Researcher: How does a nanobody hold a surface that combines exposed strand backbone, nonpolar side chains and acidic groups, each calling for different chemistry? The target is a RES domain-containing protein from Alphaproteobacteria.

Target sequence: MIKPKPFKATVVRASKPGWAYAPTSGEGAAKHGGRFNPKGVPALYTSLSFDTCAREVRFTFNTDPYTFYYLTVSSPLIIDLTDPAIRKKLKVGWNELACPNWESEMHRGLVPASHRVATRLIDAGYHGILVPSFAPNAAPEDVNLVLWRWTSDDQSQAGDQTAARVEVNNREALPKDRASWT

Starting nanobody: QVQLVESGGGLVQAGGSLRLSCAASGRTSSTNAVGWFRQAPGKERESVAAILVRDDMTHYADSVKGRFTISRDNSKNTVYLQMNSLKPEDTAVYYCAASKRLTFTTDRLYNYWGQGTQVTVSS

Modelled complex:
């Protein structure tokens, strides 16, 4: 058991135009599965900087247009899996997080190690994880936040106090540095 | 690559005020957040306040809300912590830190750290 600590950060998320009207929806991840969620399990994949998110999109979104959102997240139940001491305490191996074959394994009907880690932490009541980016050209500072349990301003403010709070920051829907787009 | 120097610490009576400064030098263009942390003897280091460079969004620990204000002077690469209505429990070493990430509270996500400045609040 990891001691709860206040967590707050701003994160960046990219979406295709079909999902842009629901920036905190986890239904796309539930439909397709992700590295840290089996199909059927909603998840919200975000990055702790614009540059991290842009590198993720270059890997995930081919030439399709996309929209960037800034979200503010707060929760006492985020697990920092970038910390080796936390990984040791939770008995989570680096290869279980990186899990490079997760997608092909999932499509073959196998359970990727990263899904077993995620399921264990979800069942323990954690709201989400910090993990390194596993994108091809990731920099050492590239960190993602993956949420499994959250509430947002766009949905209900009724107090599920066991969930991460997510606030959409409407002021900065697009980056101001256009050099990163050309 | 980024160097941070704190100043403004010292001894002050309860109810008094201090203003801490954190001057940044080096390659500061990749910095996304600046925060103040503190550590009292025998305690874990804790987040006090943080500010995001892009939009000046701030966060404060509950224990300092309404008494402390974080602010930035872009022209001087300097971040300030104005500490009002100081209490003996505010006694700690205060550290300035900078991050390449949009983080407020998580000290492991801060890349660069100052040496710390002592704040002592007498009763």
């Amino acid at each position: 058991m990891i001691k709860p600590k206040p967590f707050k950060a701003t994160v960046v998320r990219a979406s295709k135009p079909g999902w842009a009207y629901a920036p905190t929806s986890g239904e796309g991840a539930a439909k397709h599965g992700g590295r840290f969620n089996p199909k059927g399990v909603p998840a919200l994949y975000t990055s702790l900087s614009f540059d991290t998110c842009a590198r993720e999109v270059r890997f995930t979104f081919n030439t399709d247009p996309y929209t960037f959102y800034y979200l503010t997240v707060s929760s006492p139940l985020i697990i920092d899996l970038t910390d080796p001491a936390i990984r040791k305490k939770l008995k989570v191996g680096w290869n279980e997080l990186a899990c490079p074959n997760w997608e092909s394994e999932m499509h073959r009907g196998l359970v990727p190690a990263s899904h077993r880690v995620a399921t264990r932490l979800i069942d323990a009541g954690y709201h989400g994880i910090l993990v390194p980016s596993f994108a091809p050209n990731a920099a050492p500072e590239d960190v993602n936040l993956v949420l499994w349990r959250w509430t947002s301003d766009d949905q209900s403010q009724a107090g599920d106090q066991t969930a991460a709070r997510v606030e959409v920051n409407n002021r900065e829907a697009l980056p101001k540095d256009r050099a990163s787009w050309t | 690559q980024v160097q941070l120097v704190e100043s403004g610490g010292g001894l002050v009576q309860a109810g008094g005020s201090l203003r801490l400064s954190c001057a940044a030098s080096g390659r500061t263009s990749s910095t996304n957040a600046v925060g103040w942390f503190r550590q009292a003897p025998g305690k874990e280091r804790e987040s006090v306040a943080a500010i995001l460079v892009r939009d000046d969004m701030t966060h404060y620990a509950d224990s300092v809300k309404g008494r402390f204000t974080i602010s930035r002077d872009n022209s001087k690469n300097t971040v300030y912590l104005q500490m009002n209505s100081l209490k003996p429990e505010d006694t700690a070493v205060y550290y300035c830190a900078a991050s390449k990430r949009l983080t407020f509270t998580t000290d492991r996500l801060y890349n660069y750290w100052g040496q710390g400045t002592q704040v002592t609040v007498s009763s």

Modeller: All structures and outcomes here come from prediction, and no binding has been measured. Numbering is sequential along each chain, without an antibody scheme.

In the starting model, the binder's CDR3 pairs its backbone with the target's: Leu102 with Thr10 and Leu48, and Phe104 with Lys8. Binder Arg108 forms salt bridges with target Asp80 and Asp83, while Arg54 in CDR2 rests against target Tyr70. This is our initial template, the design to beat.

Researcher: What happens with Arg54→Ile and Arg108→Ser in the binder?

Modeller: Predicted binding is essentially unchanged, so the template stays. Ile54 still rests on target Tyr70. Ser108 trades the salt bridges and a hydrogen bond to the target's Thr82 backbone for a hydrogen bond to Asp80. The pose shifts, bringing binder Leu52 against target Thr10, which may offset some of the loss.

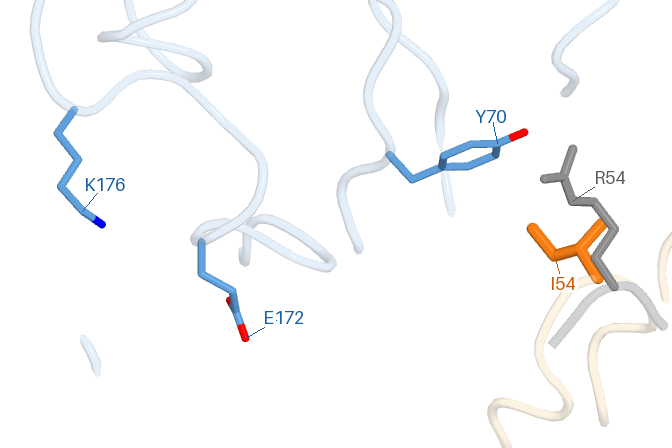
Arg54→Ile near target Tyr70, Glu172 and Lys176, with the old side chain gray, the new one orange and target residues blue. Here and below, any dashes link polar atoms that lie close in one sampled model; the text goes by what most predictions agree on, which may be fewer bonds.

Researcher: And Leu52→Pro, in CDR2?

Modeller: That variant scores far below the template. Leu52 only grazes target Thr10, and proline makes no lasting contact. Binder Met57 gains target Asn169, but Arg54 loses Tyr70. Proline restricts the backbone and lacks an amide hydrogen, so it may distort CDR2.

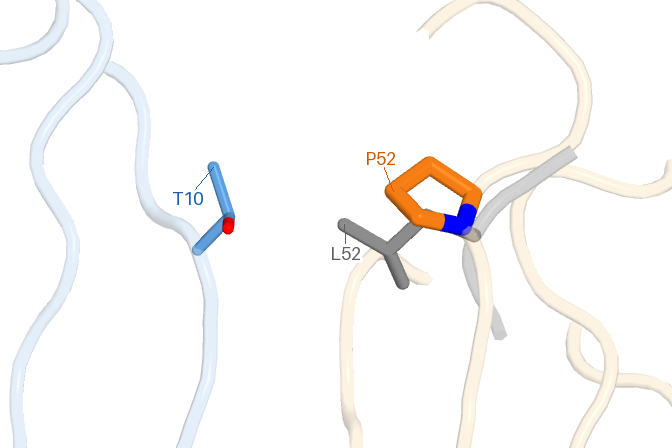
Leu52→Pro beside target Thr10.

Researcher: What about Val34→Leu, in CDR1?

Modeller: Predicted affinity is higher, and this becomes the template. Neither side chain keeps in contact with the target, so the interface offers no explanation. The larger leucine might improve packing within the nanobody.

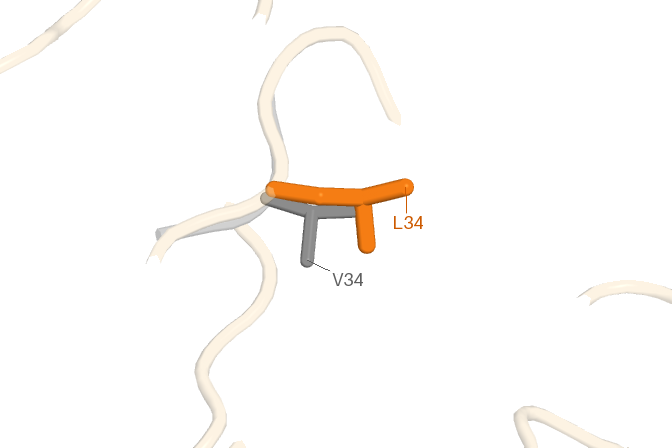
Val34→Leu, with no target residue near enough to draw.

Researcher: With Leu34 in place, how does Arg108→Val fare?

Modeller: It is predicted to bind far more weakly, and has no reliable placement on the target. Valine can supply neither arginine's salt bridges to target Asp80 and Asp83 nor its hydrogen bond to Thr82. Serine still bonded to Asp80, which suggests that this acidic patch needs a polar partner.

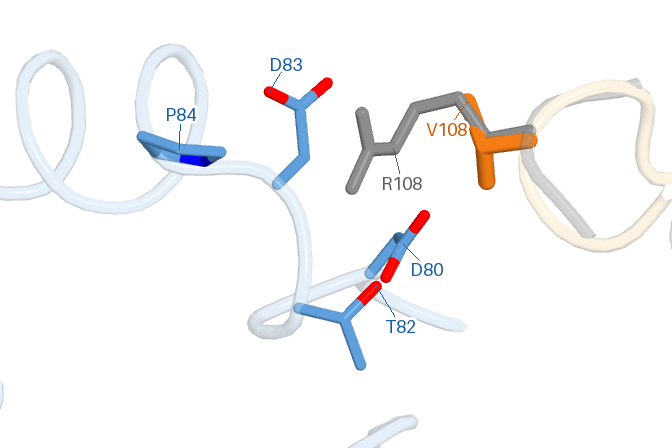
Arg108→Val laid onto the earlier design's pose, near target Asp80, Thr82, Asp83 and Pro84.

Researcher: Suppose we combine Arg54→Gly, Leu102→Phe and Thr105→Tyr.

Modeller: Predicted binding is greatly reduced, and the pose becomes uncertain. Glycine removes the side chain that lay on target Tyr70. Phenylalanine adds bulk where Leu102 fitted against Thr10 and Tyr70, and tyrosine replaces a small residue hydrogen-bonded to the target backbone at Pro6 and Lys8. Any of these could be responsible.

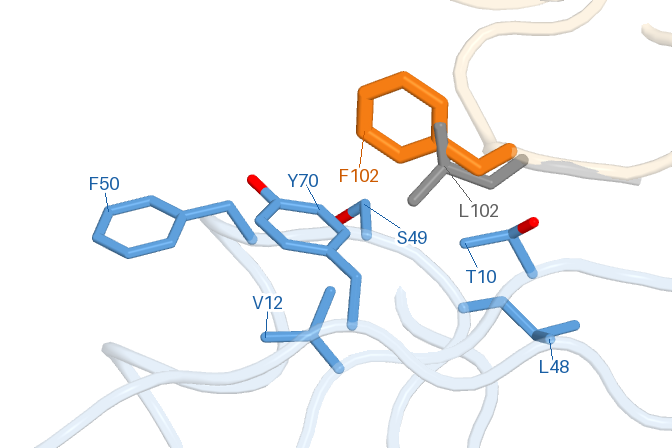
Leu102→Phe laid onto the earlier design's pose, among target Thr10, Val12, Leu48 and Tyr70.

Researcher: How about Arg54→Tyr, Arg101→Leu and Arg108→Ser?

Modeller: This scores about level with the template, which stays. Tyr54 keeps the contact with target Tyr70, and Ser108 again bonds to Asp80. At CDR3 position 101, leucine gives up arginine's contact and backbone hydrogen bond with target Glu141, but lies against nonpolar Leu48 and Val143. Binder Thr105 loses its bond to Pro6. In this combination, the arginines' charge appears dispensable.

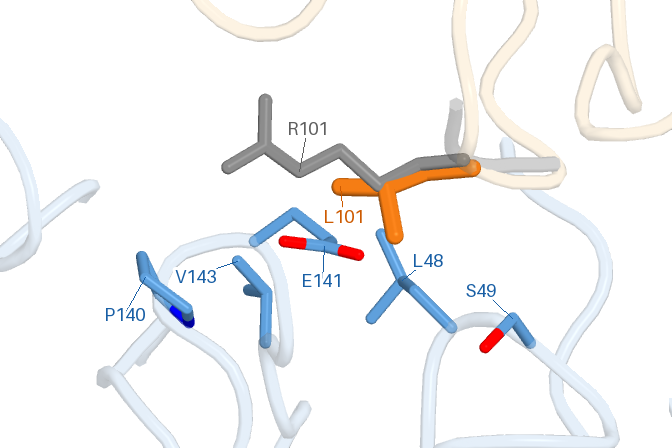
Arg101→Leu near target Leu48, Glu141 and Val143.

Researcher: What do Met57→Tyr, Arg101→Ile and Thr106→Val do?

Modeller: Predicted affinity is much lower, with no dependable pose. Met57 only brushed target Thr10, Thr72 and Asn169, and Thr106 brushed Phe7 and Asp80. Valine removes a hydroxyl near that aspartate, tyrosine adds a rigid ring, and isoleucine cannot reproduce arginine's bond to target Glu141. Leucine lacked that bond too, so its loss alone seems an unlikely cause.

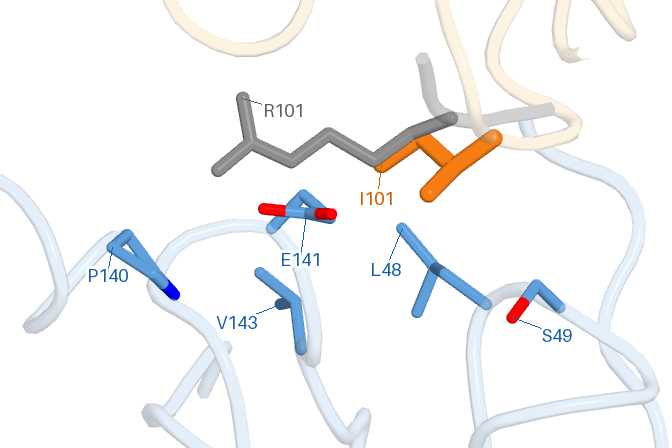
Arg101→Ile near target Leu48, Glu141 and Val143.

Researcher: And Leu52→Ala by itself?

Modeller: The variant falls far below the template and cannot be placed with confidence. Losing a faint contact with target Thr10 hardly explains that. Since proline also fares badly, I infer that leucine's side chain supports the shape of the binding loops.

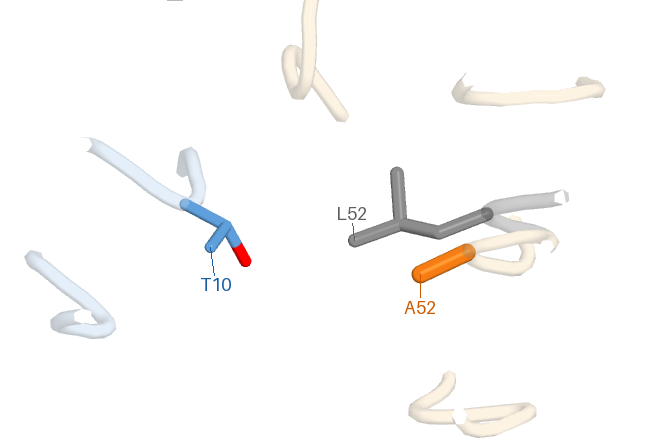
Leu52→Ala next to target Thr10.

Researcher: What follows from His59→Lys with Arg108→Ile?

Modeller: Binding is predicted to be much weaker, and the model settles on no convincing pose. His59 in CDR2 lay against target Lys8, where another lysine could be repelled. Isoleucine, like valine, offers target Asp80 no side-chain hydrogen bond. Both explanations are plausible, and this variant cannot separate them.

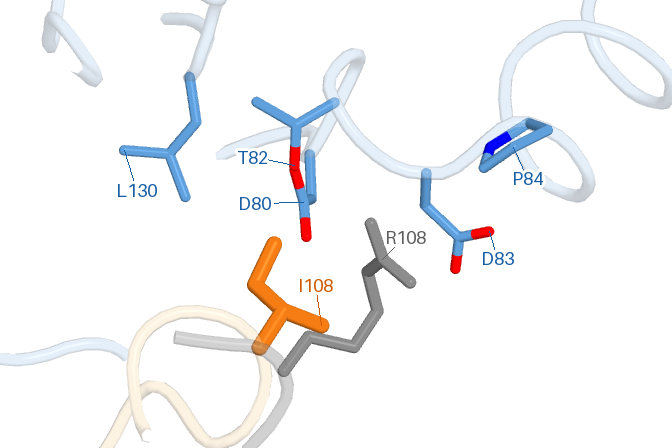
Arg108→Ile laid onto the earlier design's pose, near target Asp80, Asp83 and Leu130.

Researcher: Consider Arg54→Gly, Leu102→Ile and Phe104→Met.

Modeller: Together they score far below the template, leaving the pose unresolved. Glycine again strips the side chain from beside target Tyr70. Isoleucine branches close to the backbone that pairs with target Thr10 and Leu48, and methionine replaces the ring lying on Lys8 and Ala9. Keeping positions 102 and 104 hydrophobic is not enough in this combination.

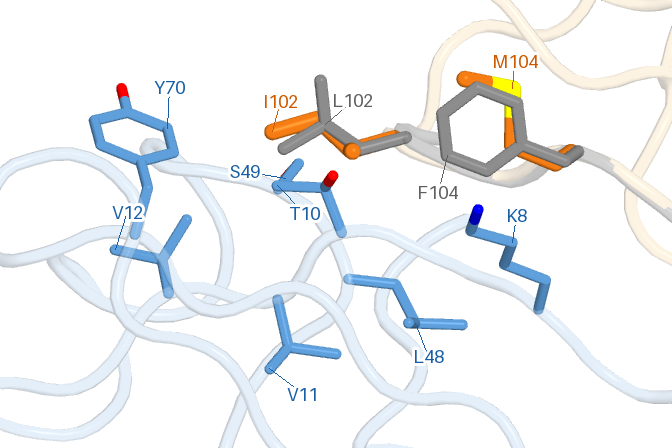
Leu102→Ile and Phe104→Met laid onto the earlier design's pose, near target Lys8, Thr10, Leu48 and Tyr70.

Researcher: What about Thr103→Glu, between those two CDR3 positions?

Modeller: Predicted binding is reduced. Glutamate, like threonine, makes only glancing contact with target Lys8 and Ala9, and no salt bridge appears. Binder Thr105 gains packing on target Phe7 and Lys8 but loses its hydrogen bond to Pro6. Glutamate favors an extended backbone less than threonine does, which may unsettle the loop.

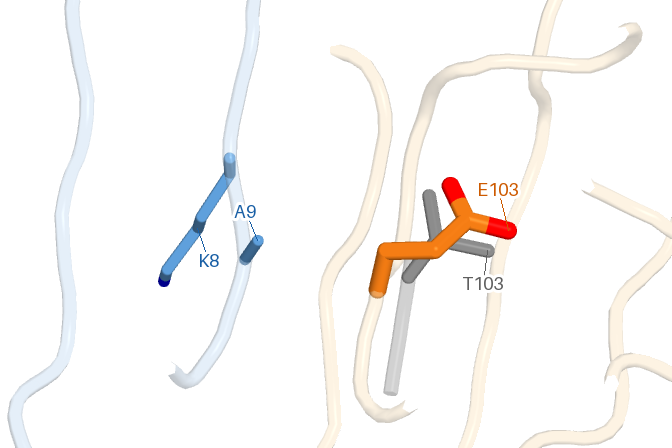
Thr103→Glu beside target Lys8 and Ala9.

Researcher: How do Arg101→Thr and Phe104→Asn compare?

Modeller: The pair is predicted to bind more tightly, and both enter the template. Thr101 keeps target Leu48 but lets go of Glu141. Asn104 lies against Ala9 and Leu48, without the backbone bond to Lys8.

Other contacts rearrange too. Binder Lys100 loses Glu141, Leu102 its bond to Thr10, and Arg108 its salt bridge to Asp83. Meanwhile, framework residues Glu44 and Arg45 engage target Lys5, and Met57 meets Asn169. These gains may outweigh the losses, but neither replacement can be credited alone.

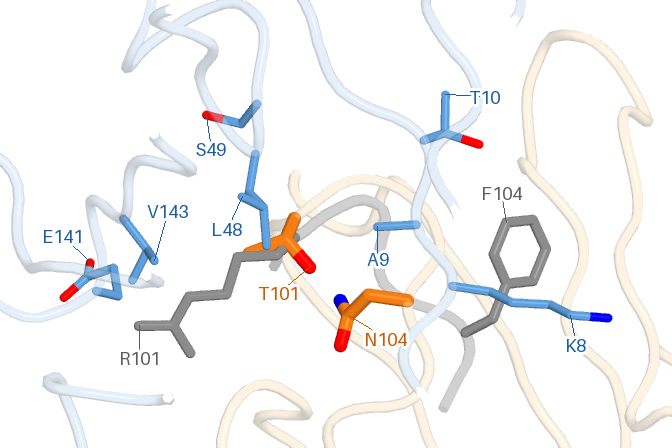
Arg101→Thr and Phe104→Asn near target Lys8, Ala9, Leu48 and Glu141.

Researcher: On that template, what about Leu52→Phe and Leu102→Tyr?

Modeller: Predicted affinity drops sharply. Tyr102 keeps leucine's contacts, extends to target Val12 and Phe50, and hydrogen-bonds to Tyr70 and the Phe50 backbone. Binder Lys100 regains Glu141, and Arg108 its bridge to Asp83. However, Phe52 has no stable target contact, binder Tyr60 and Asp62 lose their bonds to target Lys8, and Asn104 leaves Leu48. Added contacts at one position need not mean a better overall fit.

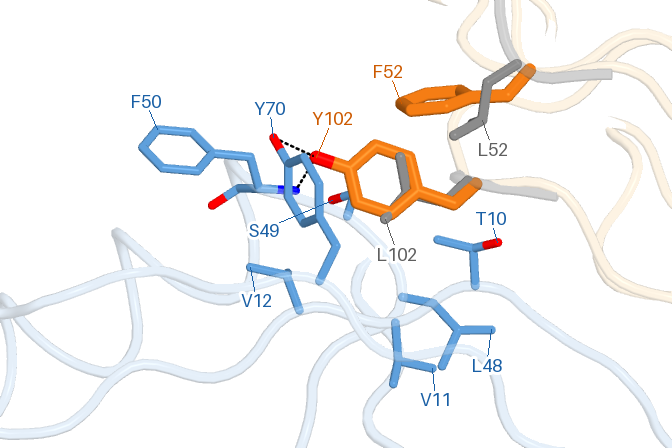
Leu102→Tyr and Leu52→Phe near target Thr10, Val12, Phe50 and Tyr70.

Researcher: And Asp55→Tyr, Met57→Trp and Leu102→Glu?

Modeller: That combination scores far lower, with no trustworthy pose. Tyrosine removes Asp55's salt bridge to target Arg171, and tryptophan adds bulk where Met57 met Tyr70 and Asn169. Glutamate brings a charge to leucine's place against target Val11, Leu48 and Tyr70, where shedding its water would probably be costly.

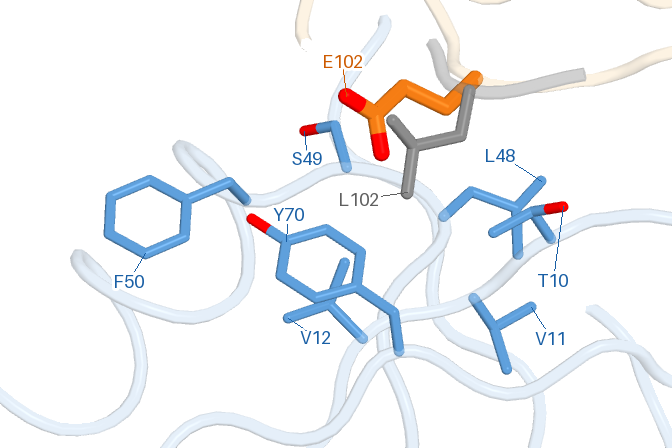
Leu102→Glu among target Thr10, Val11, Leu48 and Tyr70.

Researcher: What is the result of Met57→Glu, Leu102→Ala and Arg108→Asn?

Modeller: Predicted binding is severely reduced, and the placement is again unclear. Alanine could leave a gap against target Leu48 and Tyr70, while glutamate puts a charge where methionine packed on Tyr70. Asparagine is polar but cannot preserve the salt bridge to target Asp80. With these changes mixed, its own effect is unknown.

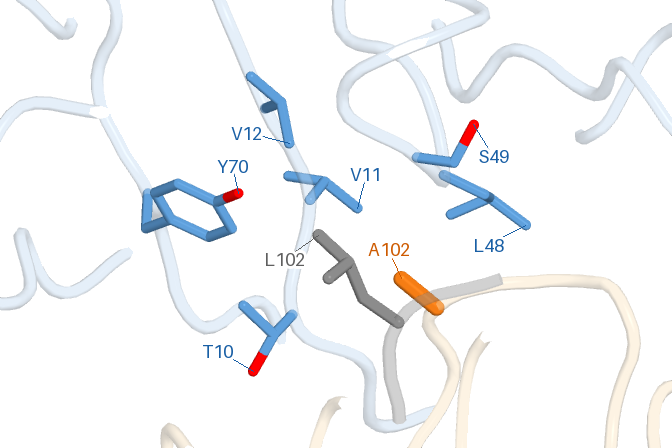
Leu102→Ala near target Thr10, Val12, Leu48 and Tyr70.

Researcher: What if Leu52→Lys accompanies Leu102→Tyr?

Modeller: The variant is predicted to bind much more weakly and lacks a credible pose. Lysine puts a charge where leucine skimmed target Thr10, and tyrosine enlarges the residue against Leu48 and Tyr70. Both Tyr102 variants also give up Leu52, whose replacement is costly alone, so tyrosine is not necessarily at fault.

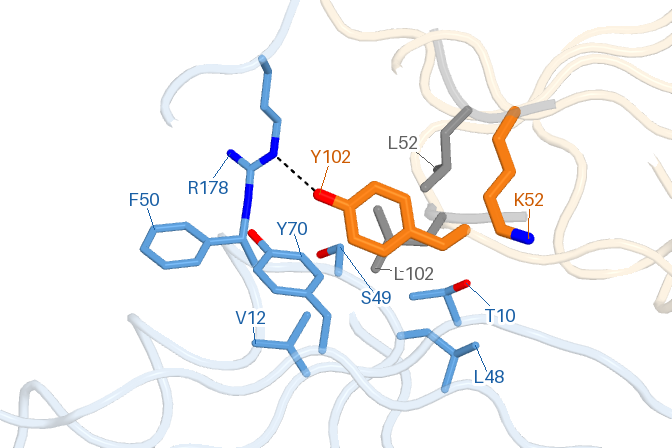
Leu102→Tyr and Leu52→Lys near target Thr10, Leu48, Tyr70 and Arg178.

Researcher: How about Thr31→Ile, Thr103→Ile and Asn104→Phe?

Modeller: Predicted binding is improved, and this is the new template. Position 31 in CDR1 has no persistent target contact either way. Ile103 exchanges threonine's hydrogen bonds with target Thr10 for packing on Phe7. The restored Phe104 lies on Lys8 and Ala9 and recovers the backbone bond to Lys8.

Binder Leu102 pairs with Thr10 again, Thr105 meets Phe7, and Lys100 returns to Glu141, while the framework releases Lys5. Backbone pairing combined with nonpolar cover for Phe7 could explain the gain, though no replacement is isolated.

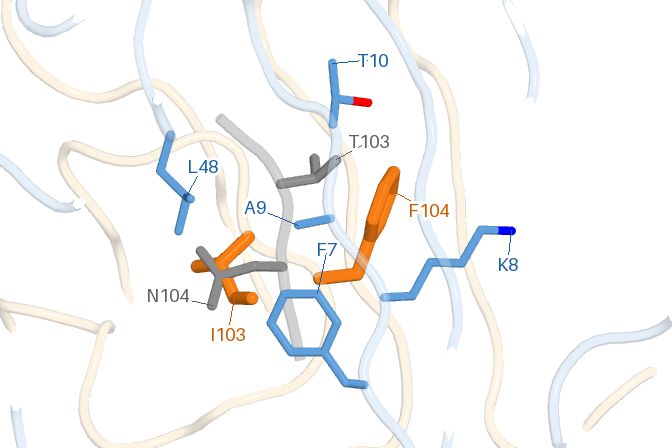
Asn104→Phe and Thr103→Ile beside target Phe7, Lys8, Ala9 and Thr10.

Researcher: And Ser30→Thr with Thr105→Ile?

Modeller: Predicted affinity is about the same, so neither is carried forward. Position 30 in CDR1 remains without regular target contact. Ile105 loses threonine's hydrogen bond to the target's Lys8 backbone, keeps packing on Phe7 and Lys8, and adds Pro6. The extra nonpolar contact may balance the lost bond.

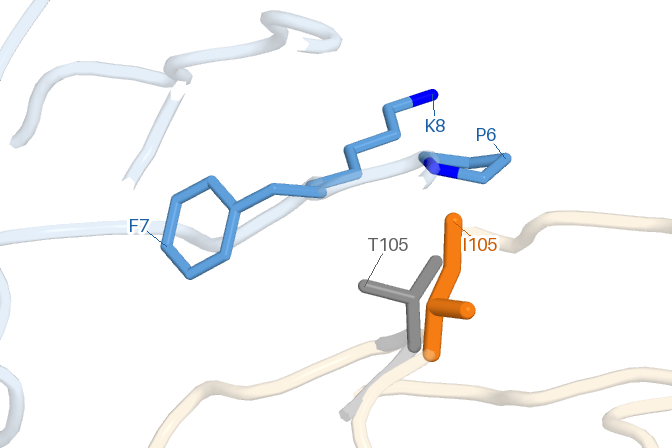
Thr105→Ile beside target Pro6, Phe7 and Lys8.

Researcher: Which design comes out best overall?

Modeller: The one carrying Thr31→Ile, Val34→Leu, Arg101→Thr and Thr103→Ile, with Phe104 back as it began. It scores far above the starting nanobody, and its interface is predicted with confidence.

Final sequence: QVQLVESGGGLVQAGGSLRLSCAASGRTSSINALGWFRQAPGKERESVAAILVRDDMTHYADSVKGRFTISRDNSKNTVYLQMNSLKPEDTAVYYCAASKTLIFTTDRLYNYWGQGTQVTVSS

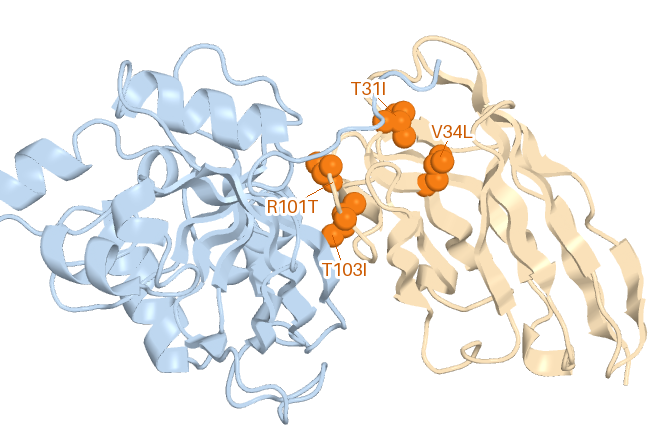
The whole final complex, with the target pale blue, the binder pale orange and side chains that differ from the start as orange spheres.

Researcher: So what does this target want from a binder?

Modeller: The predictions favor a CDR3 that pairs its backbone with target Lys8, Thr10 and Leu48 and covers the neighboring side chains. Leu102 fits against Leu48 and Tyr70, Ile103 covers Phe7, and Phe104 lies on Lys8 and Ala9, although asparagine can serve there with rearranged contacts. Threonine suits position 101, and threonine or isoleucine suits 105.

Around that core, they favor Lys100 by target Glu141 and a hydrogen-bond donor at 108 facing Asp80, either arginine or, in the combinations seen, serine. In CDR2, Val53 meets target Trp181, His59 meets Lys8, and position 54 accepts arginine, isoleucine or tyrosine against Tyr70. Leu34 and Leu52 are favored despite little or no target contact.

They disfavor proline or alanine at 52, glutamate at 103 and valine at 108. Isoleucine at 108, glycine at 54 and replacements of Leu102 also look risky, though these appear only alongside other changes.